# Shaping a minibinder against a Burkholderiaceae thioesterase

The starting design is a 72-residue minibinder: GDDEIIQRFFNRALAAGEPLSITVRLPEDDYDEDSDDLSGVTVESSQDSPEGKRALQLFARWLIRFRRKDFN

Its target is a Burkholderiaceae thioesterase, possibly one domain of it: MSEIRGFDVGPSEWLLSESPFVVRRRVKWGECDPAGVVYTVNFSEYVISIVNRFYSYLLGSPSETAKDRNGFGTPVKALSFVFNRSLRPDECFDVSVAVGDVRERSFDLSMEATTKDGESVFSAKLSPICIERRERRSIPIPPKFRERLLEVASCRAVANTHAGD

This is the structural model for those sequences.
């Protein structure tokens, strides 16, 4: 009978819900400055890590493998943040990911980070653009990827979570 | 270093009790993502002090370098 070691040691980031897409993350001390406040640059790393997890969900396999297999990339053309408060070591926060506008070659993602008590930490908006990787030229969003983006966009009304604390 | 400049600005802005908004826009599709040059990059902030301007430029360079991890 196997021990529970591999699943007892939780990662610092894990999926709570697929619809709505919500990821929980726990702040590690190594992500904080000497005063115990998260380094600003790490907010951008949180966003990218969670977006990559979202892409893996949409594509059904690890995001970089799936994008390589399908011959496209999704570099970000615009990124905005609204920071409302910082985070301290061992704080947990939840980040929701929603799909906004879906255009011919680009799309919008919005992210909302809240503490377990519902206090807003930050929000972010990303505007990725689809490119062909070899020559790095923009391309129309691949049809199956577009379909998944639109499915998530149409389902945002069910963002009510029933997870208890 | 650069991280300290960014961090001091961020911490001071949030200590004032007001949200800090930052928007970074990259130029059109033919932008060279391998360049550290910020030509054509737009950085906007809800706070536009001279001290904040330097911190925002450093933060934008961090984001550009971080995108290179996408291996495109």
């Amino acid at each position: 009978m196997s021990e529970i070691r591999g699943f007892d040691v939780g990662p610092s980031e894990w999926l709570l819900s697929e619809s709505p897409f919500v990821v929980r993350r726990r702040v590690k001390w190594g992500e904080c400055d000497p005063a115990g406040v998260v380094y600003t640059v790490n907010f951008s790393e949180y966003v990218i890590s969670i977006v990559n997890r979202f892409y893996s969900y949409l594509l059904g396999s690890p995001s970089e493998t799936a994008k390589d297999r399908n011959g496209f990339g999704t570099p970000v053309k615009a990124l905005s943040f609204v920071f409302n408060r910082s985070l301290r070591p061992d704080e947990c926060f939840d980040v929701s990911v929603a799909v906004g506008d879906v255009r011919e070659r680009s799309f919008d993602l919005s992210m909302e980070a809240t503490t377990k008590d519902g206090e807003s930490v930050f929000s972010a908006k990303l505007s990725p653009i689809c490119i062909e990787r070899r020559e790095r030229r923009s391309i129309p969003i691949p049809p199956k990827f577009r379909e998944r983006l639109l499915e998530v966009a149409s389902c945002r009304a069910v963002a009510n979570t029933h997870a208890g604390d | 270093g650069d991280d300290e400049i960014i961090q001091r600005f961020f911490n001071r802005a949030l200590a004032a009790g007001e949200p800090l908004s930052i928007t970074v826009r990259l130029p059109e599709d033919d932008y060279d993502e391998d360049s550290d040059d910020l030509s054509g990059v737009t950085v906007e902030s809800s706070q536009d002090s001279p001290e904040g301007k330097r911190a925002l430029q450093l933060f934008a360079r961090w984001l550009i370098r971080f995108r290179r991890k996408d291996f495109n």

The structures are computed rather than measured, as is every verdict on whether binding grows, fades or holds.

The binder's first strand pairs with the target strand from Lys77 to Phe83 through backbone hydrogen bonds. Its first helix sets Gln7 and Asn11 against target Asp33, and Phe10 and Leu14 against target Phe83. Its second helix lies along target Val41, Glu45 and Ile48. Each mutant alters the incumbent, the best binder so far, and is compared with it.

## Mutant 1

What does Arg8→Asp do in the first helix? It is predicted to strengthen binding and is kept. Neither side chain holds a target contact, though Asn11, Phe59 and Leu63 gain packing elsewhere in the binder. The charge reversal may act indirectly.

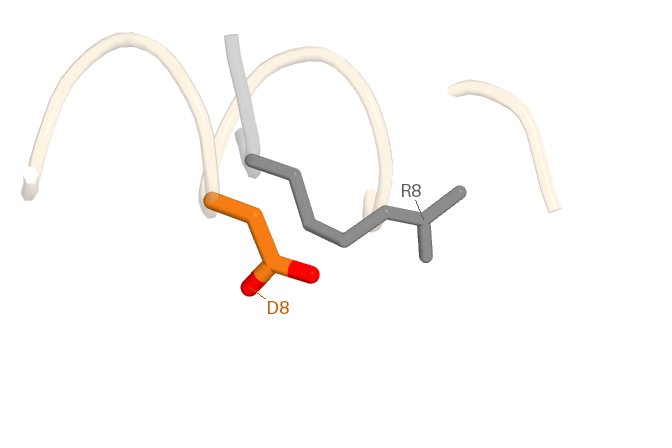
Arg8→Asp, old side chain gray and new orange; target residues, blue in other close-ups, are too distant to draw. Only one of the repeated predictions is pictured each time, with dashes for its possible hydrogen bonds; the text follows the consensus of the predictions, so the two can differ.

## Mutant 2

How does Phe59→Ile fare in the second helix? Predicted binding weakens, so phenylalanine stays. Its ring rests against target Thr40, Val41 and Phe83, whereas isoleucine finds no lasting partner. This patch seems to need reach as well as hydrophobicity.

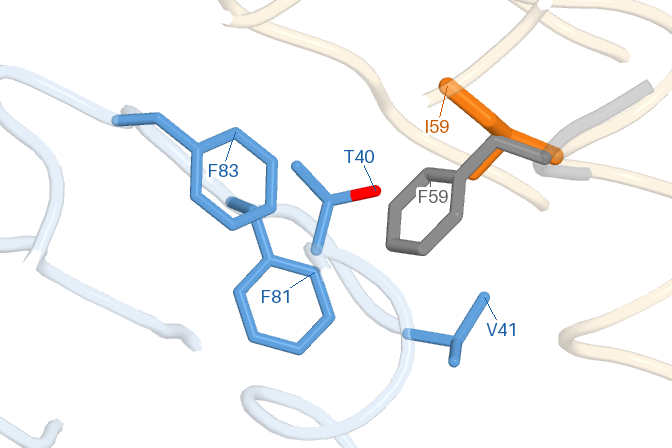
Phe59→Ile beside target Thr40, Val41, Phe81 and Phe83.

## Mutant 3

What follows from Asp32→Glu/Trp62→Gly? Predicted binding is essentially unchanged, and the incumbent stands. Loop residue 32 was only grazing target Arg136. Helix residue 62 loses its packing against target Val41, suggesting that even a large interface ring can be dispensable.

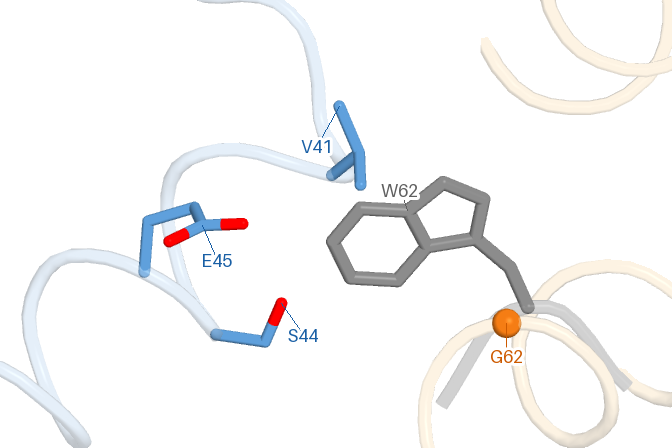
Trp62→Gly beside target Val41, Ser44 and Glu45.

## Mutant 4

Does Leu26→Gln matter to the paired strand? It leaves computed stability about level and is not adopted. Both residues hydrogen-bond to target Lys77 through the backbone, which probably explains why a polar side chain is tolerated.

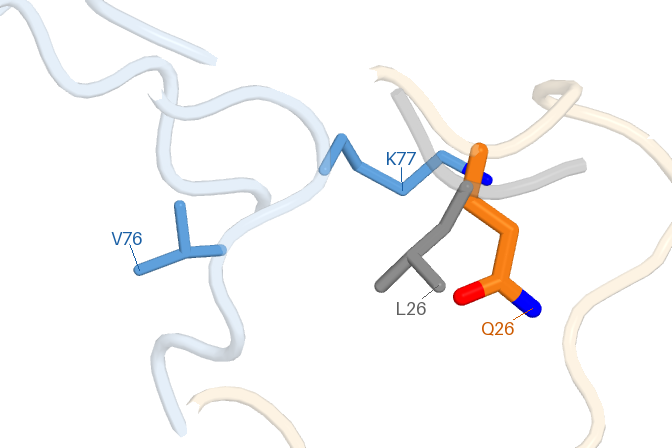
Leu26→Gln beside target Val76 and Lys77.

## Mutant 5

What about Thr23→Tyr/Tyr31→Leu? The pair is predicted to destabilize the complex and is dropped. Strand residue 23 loses its hydrogen bond to target Ser80. In the loop, leucine gives up tyrosine's packing against target Lys77, Ile129 and Ile131, plus a backbone hydrogen bond to target Arg136. Either substitution could be responsible.

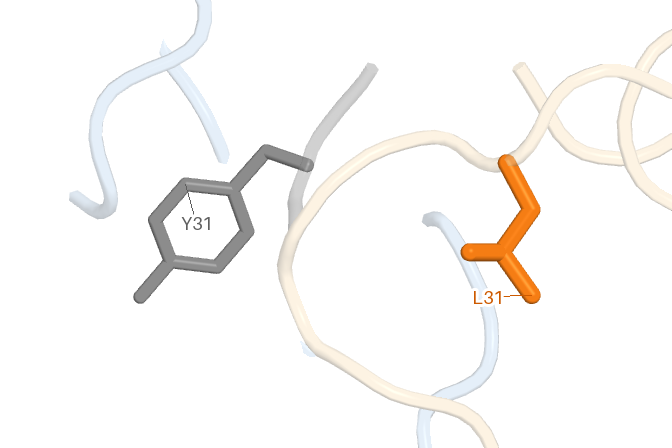
Tyr31→Leu, with the old binder laid onto the new pose and no target residue near enough to draw.

## Mutant 6

How does the second helix take Trp62→Tyr/Lys69→Asn? Modelled binding hardly moves, and neither substitution is kept. Tyrosine still touches target Val41 and adds a hydrogen bond to target Glu45, perhaps merely replacing bonds to water. Residue 69 has no stable contact either way.

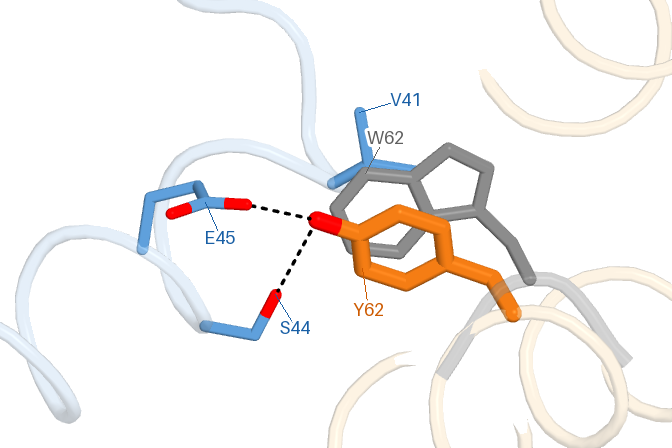
Trp62→Tyr beside target Val41, Ser44 and Glu45.

## Mutant 7

Where does Tyr31→Phe/Asp70→Lys lead? It is predicted to stabilize the complex, and this mutant becomes the incumbent. Without its hydroxyl, ring 31 keeps target Ile129 and Ile131 and trades packing against target Lys77 for Pro75 and Arg136. Lys70 reaches target Ile48, and its positive charge may suit nearby target Glu45. Their contributions cannot be separated.

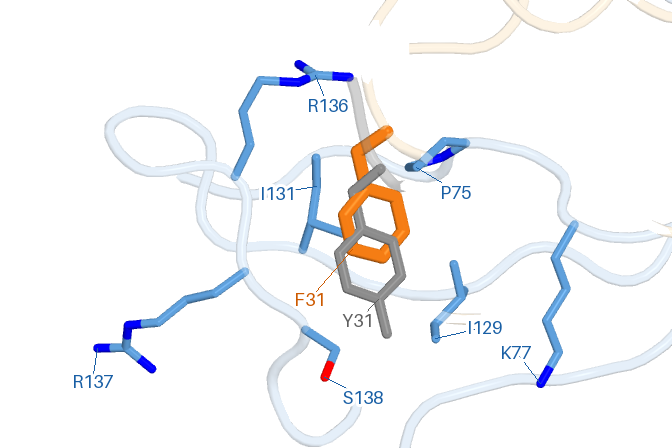
Tyr31→Phe among target Pro75, Lys77, Ile129, Ile131 and Arg136.

## Mutant 8

Does moving a side-chain branch with Leu20→Ile make a difference? Predicted binding stays much the same, and leucine remains. Both strand residues pack against target Phe83 and pair with its backbone, so either shape appears to fit.

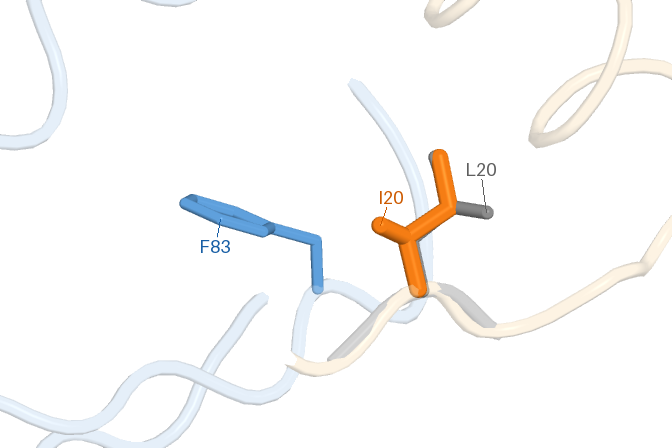
Leu20→Ile beside target Phe83.

## Mutant 9

What happens with Phe71→Met in the binder's tail? Binding is predicted to strengthen, and methionine is carried forward. It keeps target Ile48 and Val76, exchanges target Pro75 and Leu126 for Leu79, and adds a backbone hydrogen bond with target Val76. A flexible side chain may let the main chain settle closer.

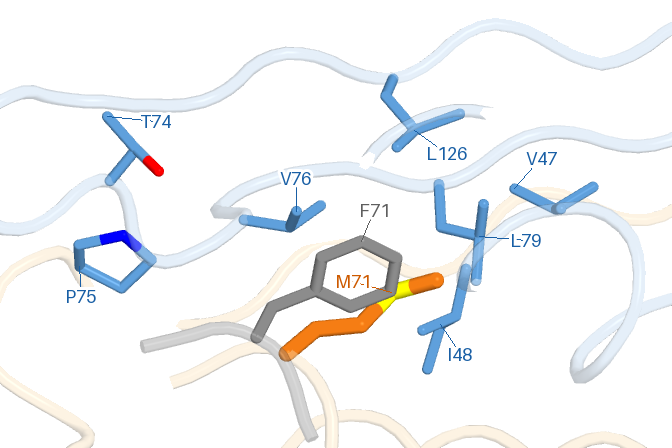
Phe71→Met among target Ile48, Pro75, Val76, Leu79 and Leu126.

## Mutant 10

How does the strand respond to Ser21→Tyr/Val24→Trp? The complex is predicted to be greatly destabilized, and both are discarded. Residue 21 still meets target Val82, and tryptophan adds packing against target Val76 and Leu79. However, binder Thr23 loses its hydrogen bond to target Ser80. The added bulk may strain the pairing.

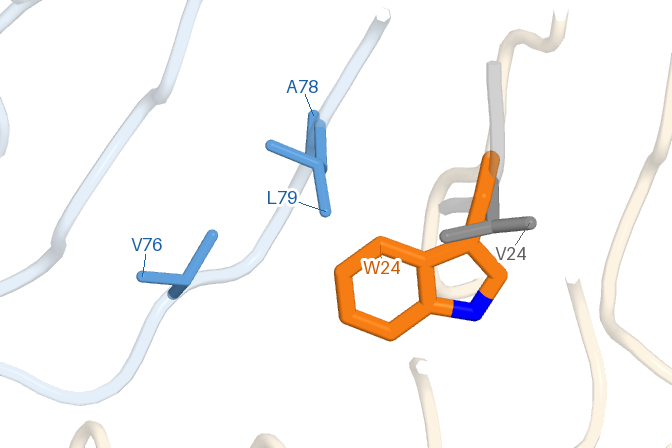
Val24→Trp beside target Val76, Ala78 and Leu79.

## Mutant 11

What should we expect of Thr23→Ser/Trp62→Tyr? Weaker binding is predicted, so the incumbent holds. Threonine packs against and hydrogen-bonds to target Ser80, which serine only brushes. Tyr62 gains hydrogen bonds to target Ser44 and the Val41 backbone. Since mutant 6 tolerates that tyrosine, serine is the likelier cause.

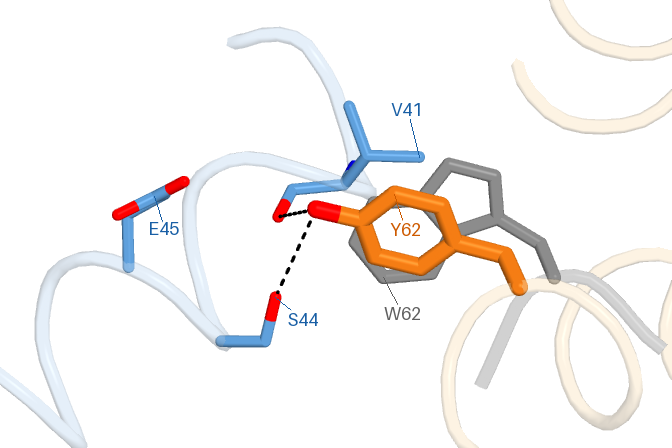
Trp62→Tyr beside target Val41, Ser44 and Glu45.

## Mutant 12

Which way does Ser46→Asp/Arg67→Met go? The pair is predicted to stabilize the complex and joins the incumbent. Helix residue 67 exchanges a hydrogen bond to the target Val76 backbone for packing against target Val76, Ala78 and Leu79. That nonpolar surface plausibly prefers methionine, although loop residue 46, without a persistent contact, could contribute indirectly.

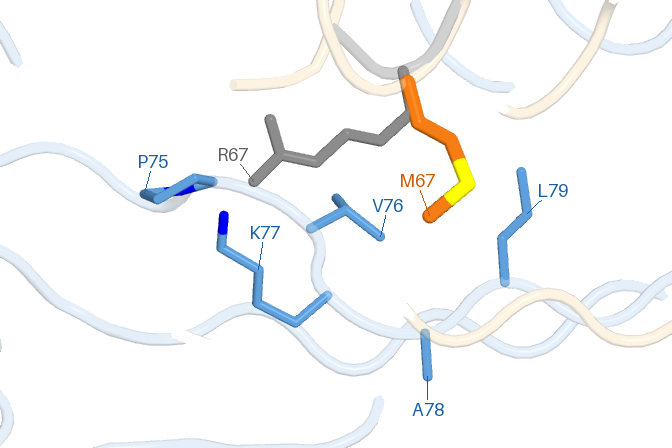
Arg67→Met alongside target Pro75 through Leu79.

## Mutant 13

Does Leu38→Asp/Thr42→Pro, in a loop and the second strand, affect the complex? It is predicted to destabilize it and is set aside. Contacts offer no explanation, as neither position engages the target. Proline, lacking an amide hydrogen, might disturb the binder's own sheet.

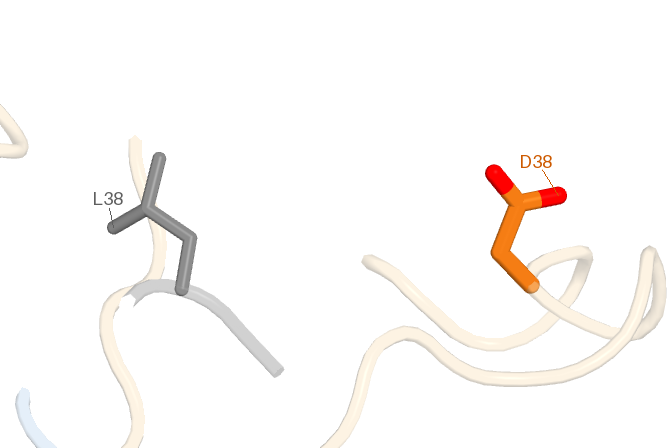
Leu38→Asp, with the old binder laid onto the new pose and no target residue within drawing range.

## Mutant 14

What comes of Asn11→Leu/Leu63→Asp, one in each helix? Modelled binding weakens, and neither is retained. Residue 11 loses its hydrogen bond to target Asp33. Asp63 gains one to target Ser44 but leaves target Phe81 and places a charge against target Leu79. Both substitutions appear to mismatch their surroundings.

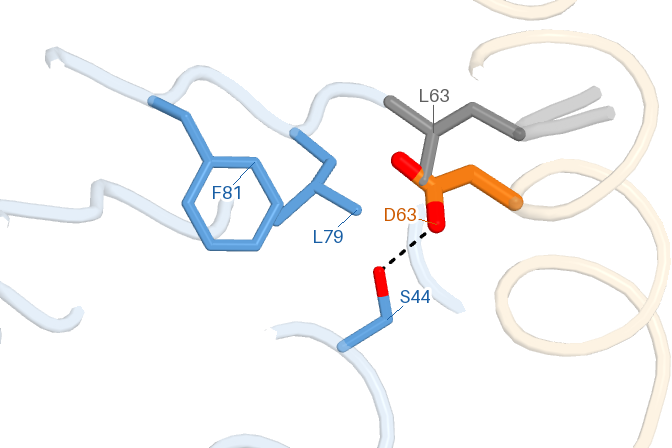
Leu63→Asp beside target Ser44, Leu79 and Phe81.

## Mutant 15

And Phe31→Tyr/Phe66→Arg? This mutant is predicted to weaken binding and goes no further. Arg66 forms a salt bridge with target Glu45, but binder Lys70 loses its own, and the old ring's packing against target Ser44, Glu45 and Ile48 disappears. That looks a poor trade, though Tyr31, which leaves target Pro75 for Ile129, may share the blame.

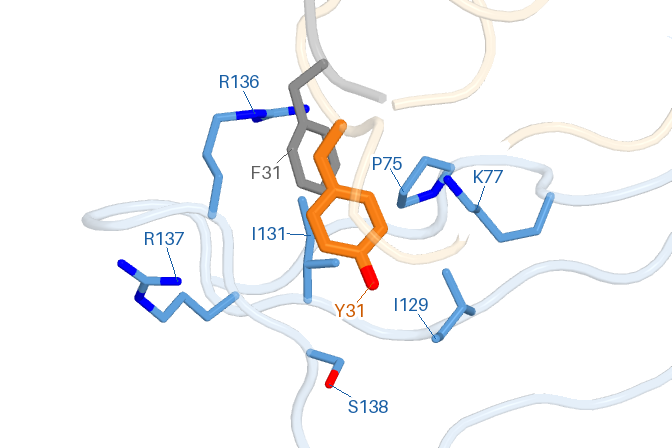
Phe31→Tyr among target Pro75, Lys77, Ile129, Ile131 and Arg136.

## Mutant 16

What does Pro27→Val do just beyond the paired strand? Destabilization is predicted, so proline stays. It only skims target Lys77, yet without it binder Asp30 loses a backbone hydrogen bond to that lysine, and binder Phe31 leaves target Ile131 and Arg136. Proline's rigidity probably positions the loop.

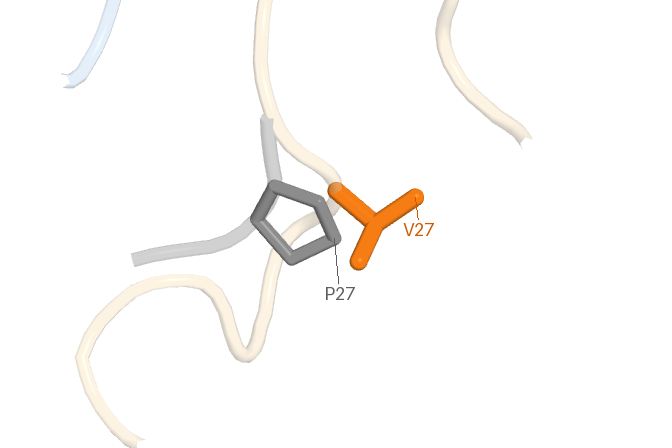
Pro27→Val, with no target residue close enough to draw.

## Mutant 17

How does Trp62→Phe compare? The prediction is roughly a tie, and tryptophan remains. The smaller ring keeps target Val41 and lets go of target Ser44, consistent with this position's earlier tolerance.

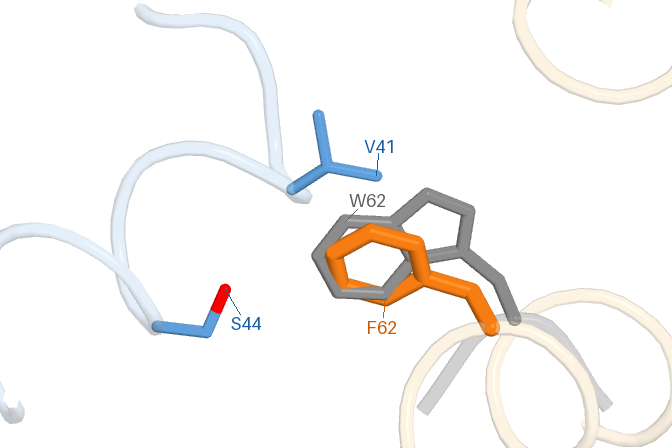
Trp62→Phe beside target Val41 and Ser44.

## Mutant 18

What is the effect of Leu26→Gln/Leu63→Ile? Binding is expected to weaken, and the incumbent stands. Gln26 adds contacts with target Val76 and Lys77, and Ile63 keeps target Leu79 and Phe81. Binder Met71, however, loses its backbone bond to target Val76 and its packing against target Leu79. Glutamine alone is neutral in mutant 4, so isoleucine, less suited to helices, is the likelier cause.

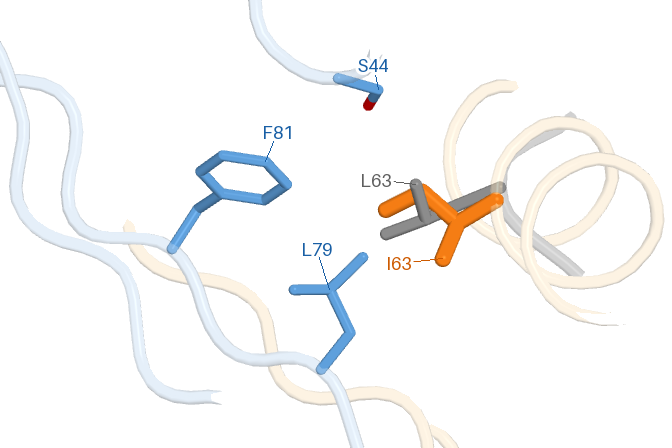
Leu63→Ile beside target Ser44, Leu79 and Phe81.

## What this target wants

The best design is mutant 12, carrying Arg8→Asp/Tyr31→Phe/Ser46→Asp/Arg67→Met/Asp70→Lys/Phe71→Met. It is predicted to bind far more strongly than the start, with a confidently modelled interface.

Its sequence is: GDDEIIQDFFNRALAAGEPLSITVRLPEDDFDEDSDDLSGVTVESDQDSPEGKRALQLFARWLIRFMRKKMN

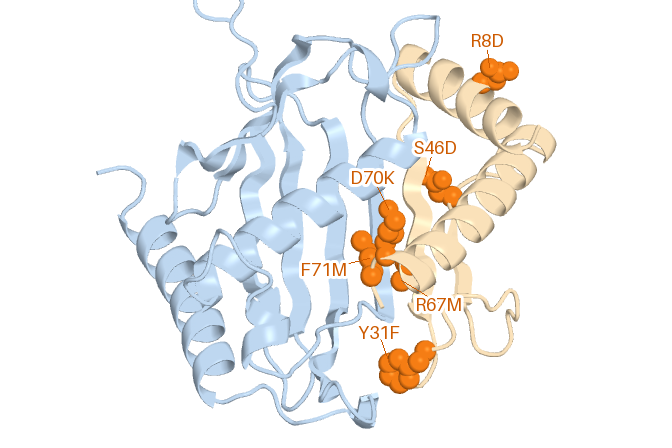
The final complex, target pale blue and binder pale orange, with side chains that differ from the start as orange spheres.

The predictions favor a binder strand paired with target Lys77 through Phe83, with threonine at 23 to meet target Ser80. The first helix supplies polar Gln7 and Asn11 for target Asp33, and nonpolar Phe10 and Leu14 for target Phe83. In the loop, they favor proline at 27 and an aromatic ring at 31.

Along the second helix and tail, they favor phenylalanine at 59 and 66, leucine at 63, methionines at 67 and 71 against target Val76 and Leu79, and lysine at 70 near target Glu45. Position 62 is forgiving.

They disfavor bulky rings at 21 and 24 together, charges at 63 or 66, and proline in the second strand, although these lessons, like several of the preferences, rest on paired substitutions.